Engineer: How does a binder grip a small greasy patch bordered by charged side chains and exposed backbone? That is the problem at this site on LptE, the LPS-assembly lipoprotein from Comamonadaceae.

The target sequence: MARPSNRRSLLLAAPALLLAGCGFRLRQAPKFDFASLRIAGLEGNAVAVELRRELRLNGLPAVNGADPVPPPVNGVPAPGPDVVLTVLTDQRERAAVGQTAAGQIRELQLRVRFRFRLRSADGRDLIDETEILIERELSFNETVALSKAAEEVRLYEDMTSDIVQQVVRRLATVKVR

The starting 73-residue minibinder: QEYEFWKNFAQKNPDKLSRLISIFKKWKDQGLTAANAEFSEDDAKLFLEIFGELSESEAEIFQKQIEKRVNKD

Backbone model:
Amino acid sequence: MARPSNRRSLLLAAPALLLAGCGFRLRQAPKFDFASLRIAGLEGNAVAVELRRELRLNGLPAVNGADPVPPPVNGVPAPGPDVVLTVLTDQRERAAVGQTAAGQIRELQLRVRFRFRLRSADGRDLIDETEILIERELSFNETVALSKAAEEVRLYEDMTSDIVQQVVRRLATVKVR
Amino acid sequence: QEYEFWKNFAQKNPDKLSRLISIFKKWKDQGLTAANAEFSEDDAKLFLEIFGELSESEAEIFQKQIEKRVNKD
Repeated sequence: MARPSNRRSLLLAAPALLLAGCGFRLRQAPKFDFASLRIAGLEGNAVAVELRRELRLNGLPAVNGADPVPPPVNGVPAPGPDVVLTVLTDQRERAAVGQTAAGQIRELQLRVRFRFRLRSADGRDLIDETEILIERELSFNETVALSKAAEEVRLYEDMTSDIVQQVVRRLATVKVR
Repeated sequence: QEYEFWKNFAQKNPDKLSRLISIFKKWKDQGLTAANAEFSEDDAKLFLEIFGELSESEAEIFQKQIEKRVNKD
């Protein structure tokens, strides 16, 4: 009885740990195998901006290469980032794919193309250059053109969010050593 | 019901209404439609705020009211 106290202690400790932090920690992705990330390249483009925001929400300090360098603390420079994510492509593409005989547009194809790579601070490849391509189609009707403009914006936001979630999942699998 | 939504919006949001009218008038003056017009990120947020939750019939009524205001200018 006293010898299986490890099982009882683990069971009692597990509920206590859950109560102490469960509402806060259960809503976050598993922690990454690195403590910080810098976004470089096309870091000002739409997917890259949203990726930085999402990484911060998942508890990963993420900065742009253009961000101001934090000032030294007690004469010590801030440590550099553990990994660098380079955005090579962050591009929205828009094409008419359906028209009436009179040339009125009836369908648009919307596309987001995101290409990136990940390297450790010492230059080792962690994720080889990878492309994510998302496509959506938007029917168009002139009598509700403003609503269709709003729908286009929502589709781009949805495609951006989808790409960001895919990138975050890939980052969570990375082992830096 | 749909018409009441338009009246409430117009009364409570004169700046947003004015901005929509200006955007739509610019498109008409330049011979553009929503399909080939370009709009800023701020304009995109405005479109989504207003039209993102409207039914198609509500959106059609709203756009007809905007068109009437553009044609009066």

Analyst: The structures and binding effects here are computed, not measured, and may be mistaken. The site centres on a target helix running from A145 to E157, with nearby loop residues and R94 on a strand. The binder meets it with helices 2, 3 and 4 and a loop. Each candidate is compared with the baseline, the best design so far.

Engineer: What happens to binding if we go with G52E and Q63Y?

Analyst: It is predicted to get far weaker, with no reliable pose. Binder Q63, on helix 4, hydrogen-bonds to the backbone of target E142, A145 and L146, and tyrosine may not fit there. Replacing G52, which grazes target R154, could also contribute.

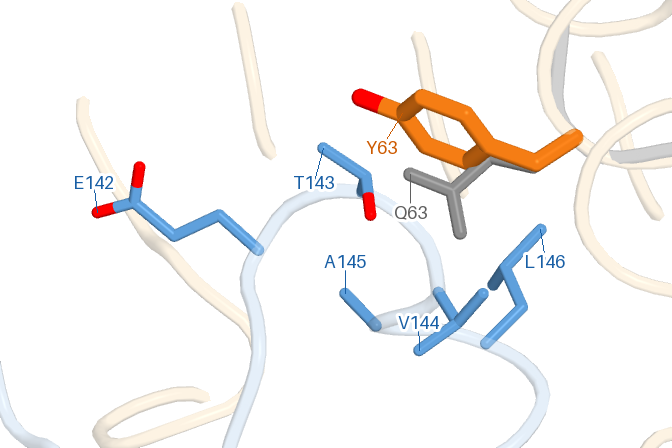
Q63Y overlaid on the earlier pose near target E142 to L146, with the old side chain gray, the new one orange and target residues blue. Dashes in these pictures mark polar contacts in a single prediction; some don't hold up in repeat predictions, and the text doesn't count them.

Engineer: Is it correct to say that A35I with F47W outperforms the baseline?

Analyst: No, it underperforms badly in the prediction, and its placement is uncertain. Binder A35 lies against target I105 and F140, and F47 against L146, A149 and A150. Both swaps add bulk, so crowding is plausible.

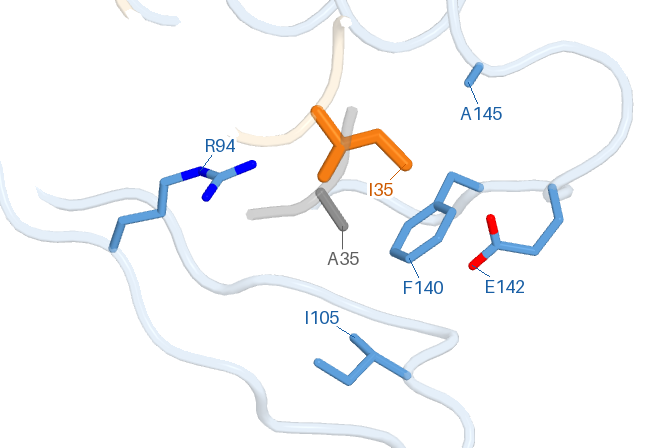
A35I near target R94, I105 and F140.

Engineer: What do F39R and A44G do to affinity?

Analyst: They raise predicted affinity, giving a new baseline. In the binder's loop, F39 touches target A149 and V153. Arginine keeps the A149 contact and adds a salt bridge to E152, which may outweigh sitting near the positive R94. G44, on helix 3, loses most contact with V153.

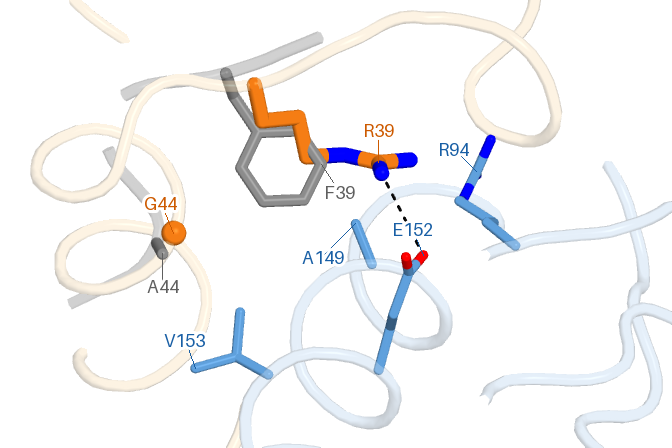
F39R and A44G beside target R94, A149, E152 and V153.

Engineer: Are A35Q and E60G bad news for binding?

Analyst: Yes, predicted binding suffers. Q35 keeps alanine's contacts, including the backbone hydrogen bond to target R94. On helix 4, G60 gives up most of glutamate's contact with target V144, and glycine may also loosen the helix.

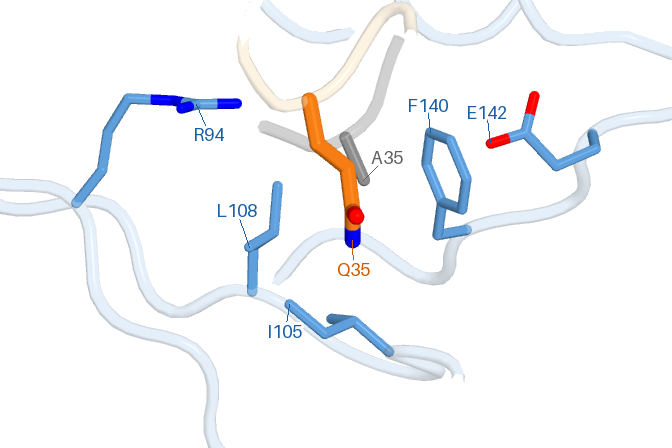
A35Q near target R94, I105 and F140.

Engineer: Where does binding go with S22A and F47L?

Analyst: It improves in the model, and both swaps carry forward. Binder position 22 has no stable target contact either way. L47 keeps target L146 and A150 but releases A149, while binder W27 gains A145 and A149, and I66 reaches L146. The smaller leucine may let its neighbours settle closer.

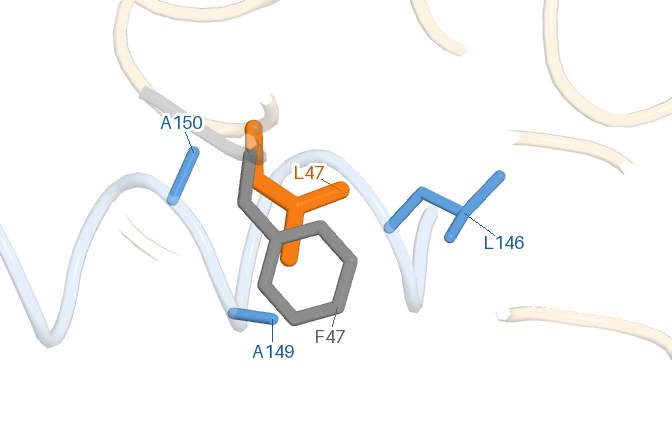
F47L facing target L146, A149 and A150.

Engineer: Does the candidate with F51N and E56R beat the baseline?

Analyst: No, it is predicted to fall far short. Binder F51, on helix 3, covers target L146 and S147. Asparagine hydrogen-bonds to S147 but leaves L146, and binder W27 loses its contacts too. E56 is marginal and R56 has no stable contact, so I suspect the lost hydrophobic cover.

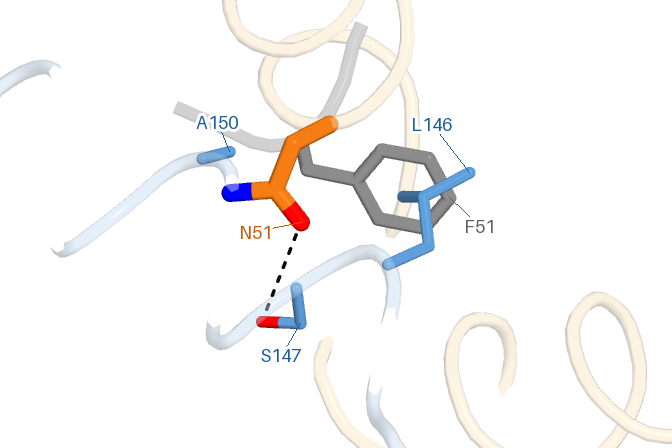
F51N beside target L146, S147 and A150.

Engineer: How do L48F and E60K affect affinity?

Analyst: They lower it sharply in the prediction. Binder F48 touches target V153 and R154 as leucine does, and position 60 shifts from T143 to V144. Binder G52 loses a backbone hydrogen bond to R154, but the contacts don't fully explain so large a drop.

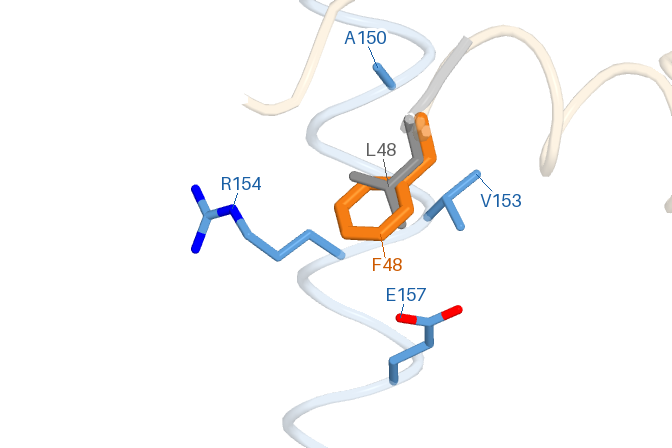
L48F near target V153 and R154.

Engineer: Is there trouble for binding in Q63F with I66M?

Analyst: Yes, a large predicted loss, without a trustworthy pose. Phenylalanine cannot make glutamine's side-chain hydrogen bonds to the target backbone. Binder I66 rests on target L146, so that swap may matter too.

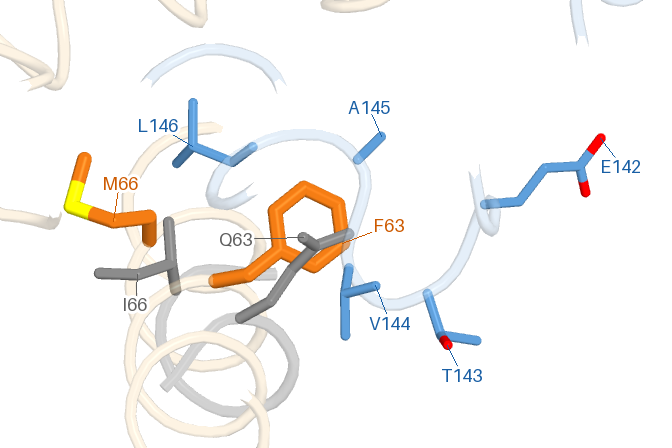
Q63F and I66M near target E142 to L146.

Engineer: What happens if we take F51Y and E53W?

Analyst: Modelled binding gets much weaker, and no pose is dependable. The added hydroxyl may be unwelcome against target L146 and S147. Binder E53, in a loop, only brushes R154, though tryptophan there adds considerable bulk.

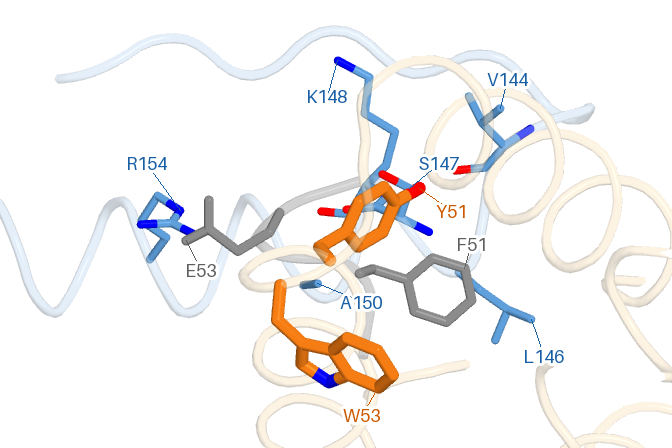
F51Y and E53W overlaid on the earlier pose, near target L146, S147 and R154.

Engineer: Would E53A with A59E outperform the baseline?

Analyst: No, it is expected to do far worse, with no convincing placement. Binder E53 skims target R154, and A59 skims V144 and S147. Such light contacts explain little, though glutamate may lack room at 59.

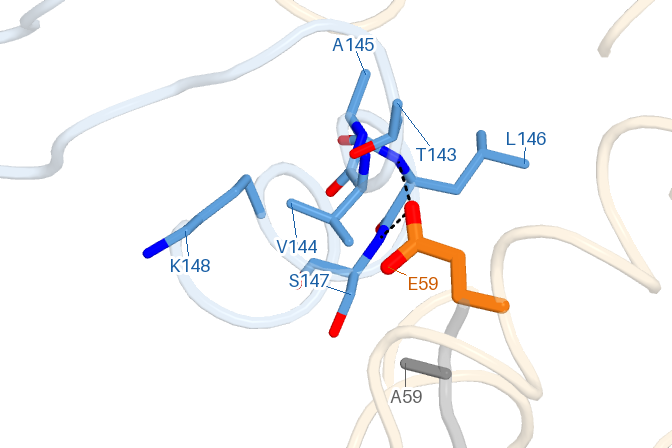
A59E near target V144 and S147.

Engineer: What is the effect of F24L and A34V on affinity?

Analyst: Predicted affinity rises, and this becomes the baseline. On helix 2, L24 keeps phenylalanine's contact with target L146. In the loop, V34 keeps A145 and trades F140 for L146. Binder L48 gains A150 while W27 withdraws. Aliphatic side chains may fit around L146 more snugly, but neither swap is isolated.

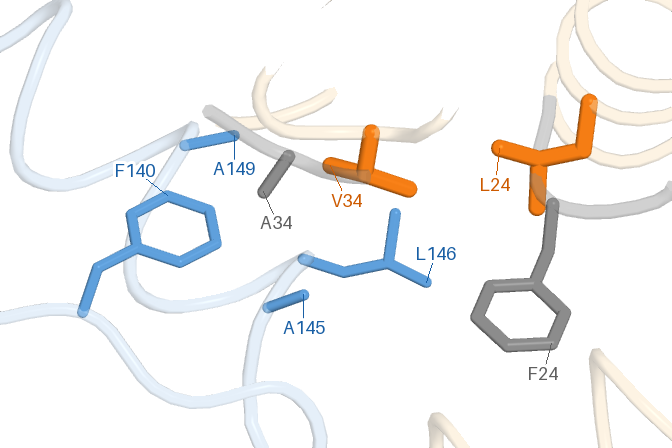
A34V and F24L around target F140, A145 and L146.

Engineer: Do R39F and Q63R spell bad news?

Analyst: Yes, predicted binding suffers heavily and the pose is unresolved. Restoring F39 removes the salt bridge to target E152. Arginine at 63 can donate hydrogen bonds, but is probably too long to take glutamine's place against the target backbone.

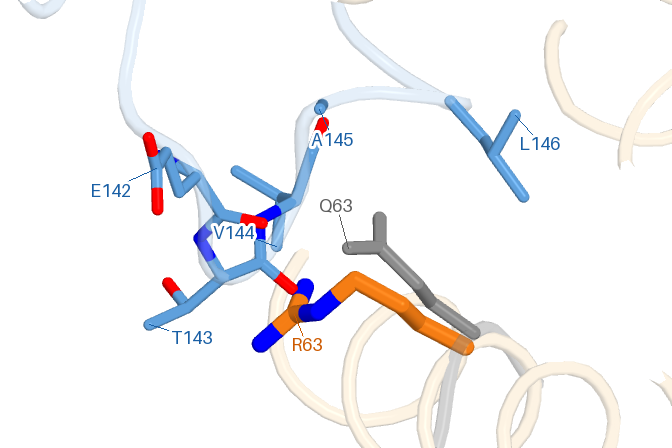
Q63R overlaid on the earlier pose beside target E142 to L146.

Engineer: What becomes of binding with V34P and L48A?

Analyst: It gets weaker in the model. Binder P34 keeps valine's contacts with target A145 and L146. L48 spans A150, V153 and R154, whereas alanine scarcely reaches A150 and V153, so lost packing is the likelier cause.

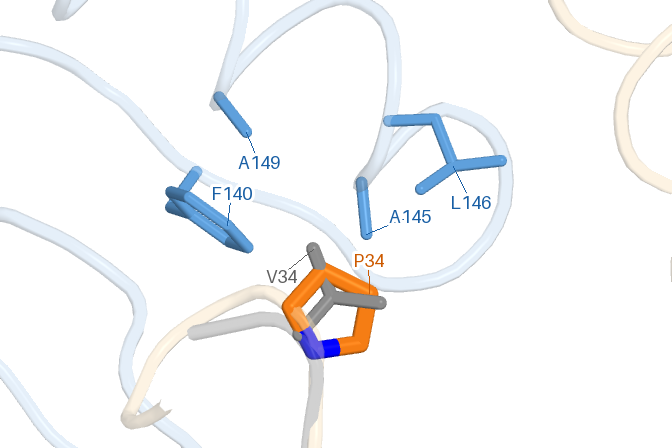
V34P beside target A145 and L146.

Engineer: Is it fair to say L47S with F51D beats the baseline?

Analyst: No, it is predicted to trail by a wide margin, with no credible pose. Both binder positions cover target L146. Small polar replacements probably strip that cover, and aspartate brings a charge that is costly to bury.

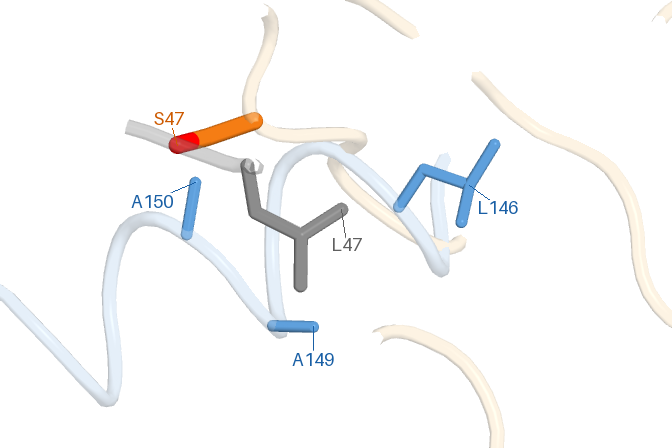
L47S overlaid on the earlier pose, facing target L146, A149 and A150.

Engineer: What do L48I and Q63H do to affinity?

Analyst: They lower predicted affinity. Binder H63 keeps hydrogen bonds to the backbone of target A145 and L146 but misses E142. I48 loses A150, and G52 loses its bond to R154. Histidine looks like a partial substitute for glutamine, though either swap could account for the drop.

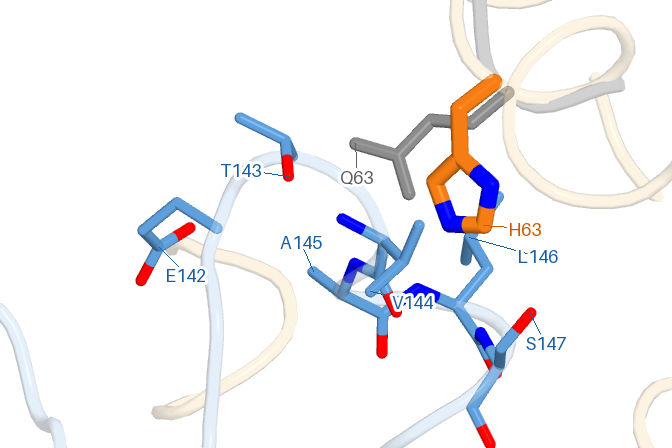
Q63H near target E142 to L146.

Engineer: Does binding suffer with L24A and Q63L?

Analyst: Yes, severely, in the prediction. Binder L63 still touches target V144 and L146 but makes no hydrogen bonds. A24 hardly reaches L146 and V34 loses it. W27 returns to that patch, apparently without compensating.

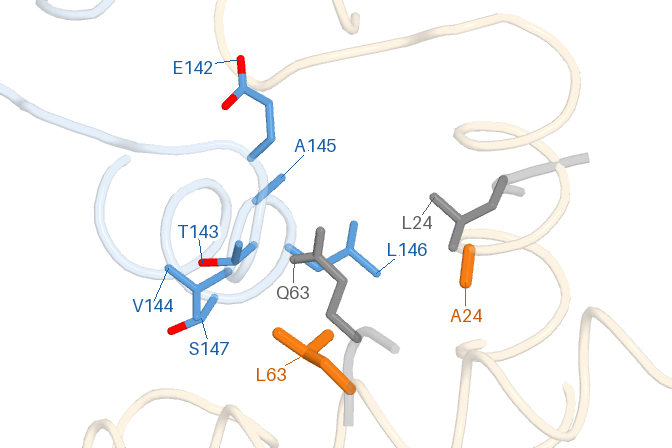
Q63L and L24A around target V144, A145 and L146.

Engineer: And what happens with F51S and Q63F?

Analyst: Computed binding gets far weaker, with no dependable pose. Serine removes the binder's ring over target L146, and phenylalanine removes the amide that bonds to the target backbone. Either could be responsible.

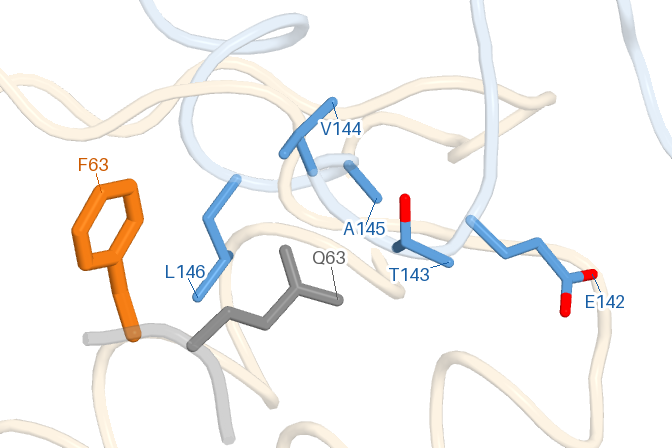
Q63F overlaid on the earlier pose near target E142 to L146.

Engineer: Which design comes out best overall?

Analyst: The one carrying S22A, F24L, A34V, F39R, A44G and F47L. It is predicted to bind far better than the start, with a confidently modelled interface.

Its sequence: QEYEFWKNFAQKNPDKLSRLIAILKKWKDQGLTVANAERSEDDGKLLLEIFGELSESEAEIFQKQIEKRVNKD

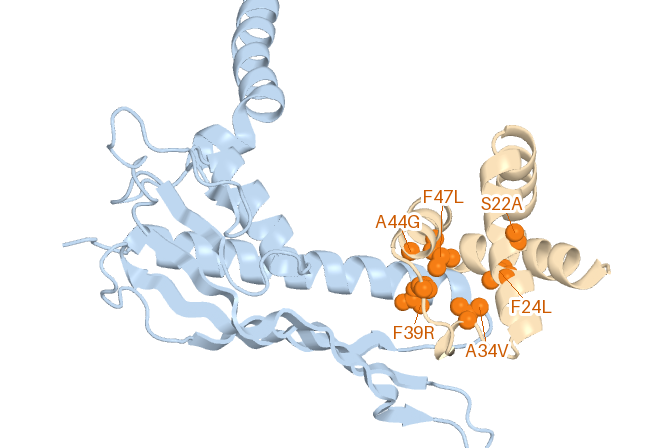
The final complex, with the target pale blue, the binder pale orange and side chains that differ from the start as orange spheres.

Engineer: So what does this target want from a binder?

Analyst: The predictions favor hydrophobic cover around target L146, from binder L24, V34, L47 and F51, with L48 spanning A150, V153 and R154. They favor glutamine at 63 to hydrogen-bond to the backbone of E142, A145 and L146, and arginine at 39 to pair with E152. Small A35 and G52 contribute backbone bonds to R94 and R154.

Swaps always come in pairs here, so individual credit is inferred. Still, the predictions argue against replacing Q63, putting polar groups at 47 or 51, enlarging 35, shrinking 24 to alanine, or changing the leucine at 48.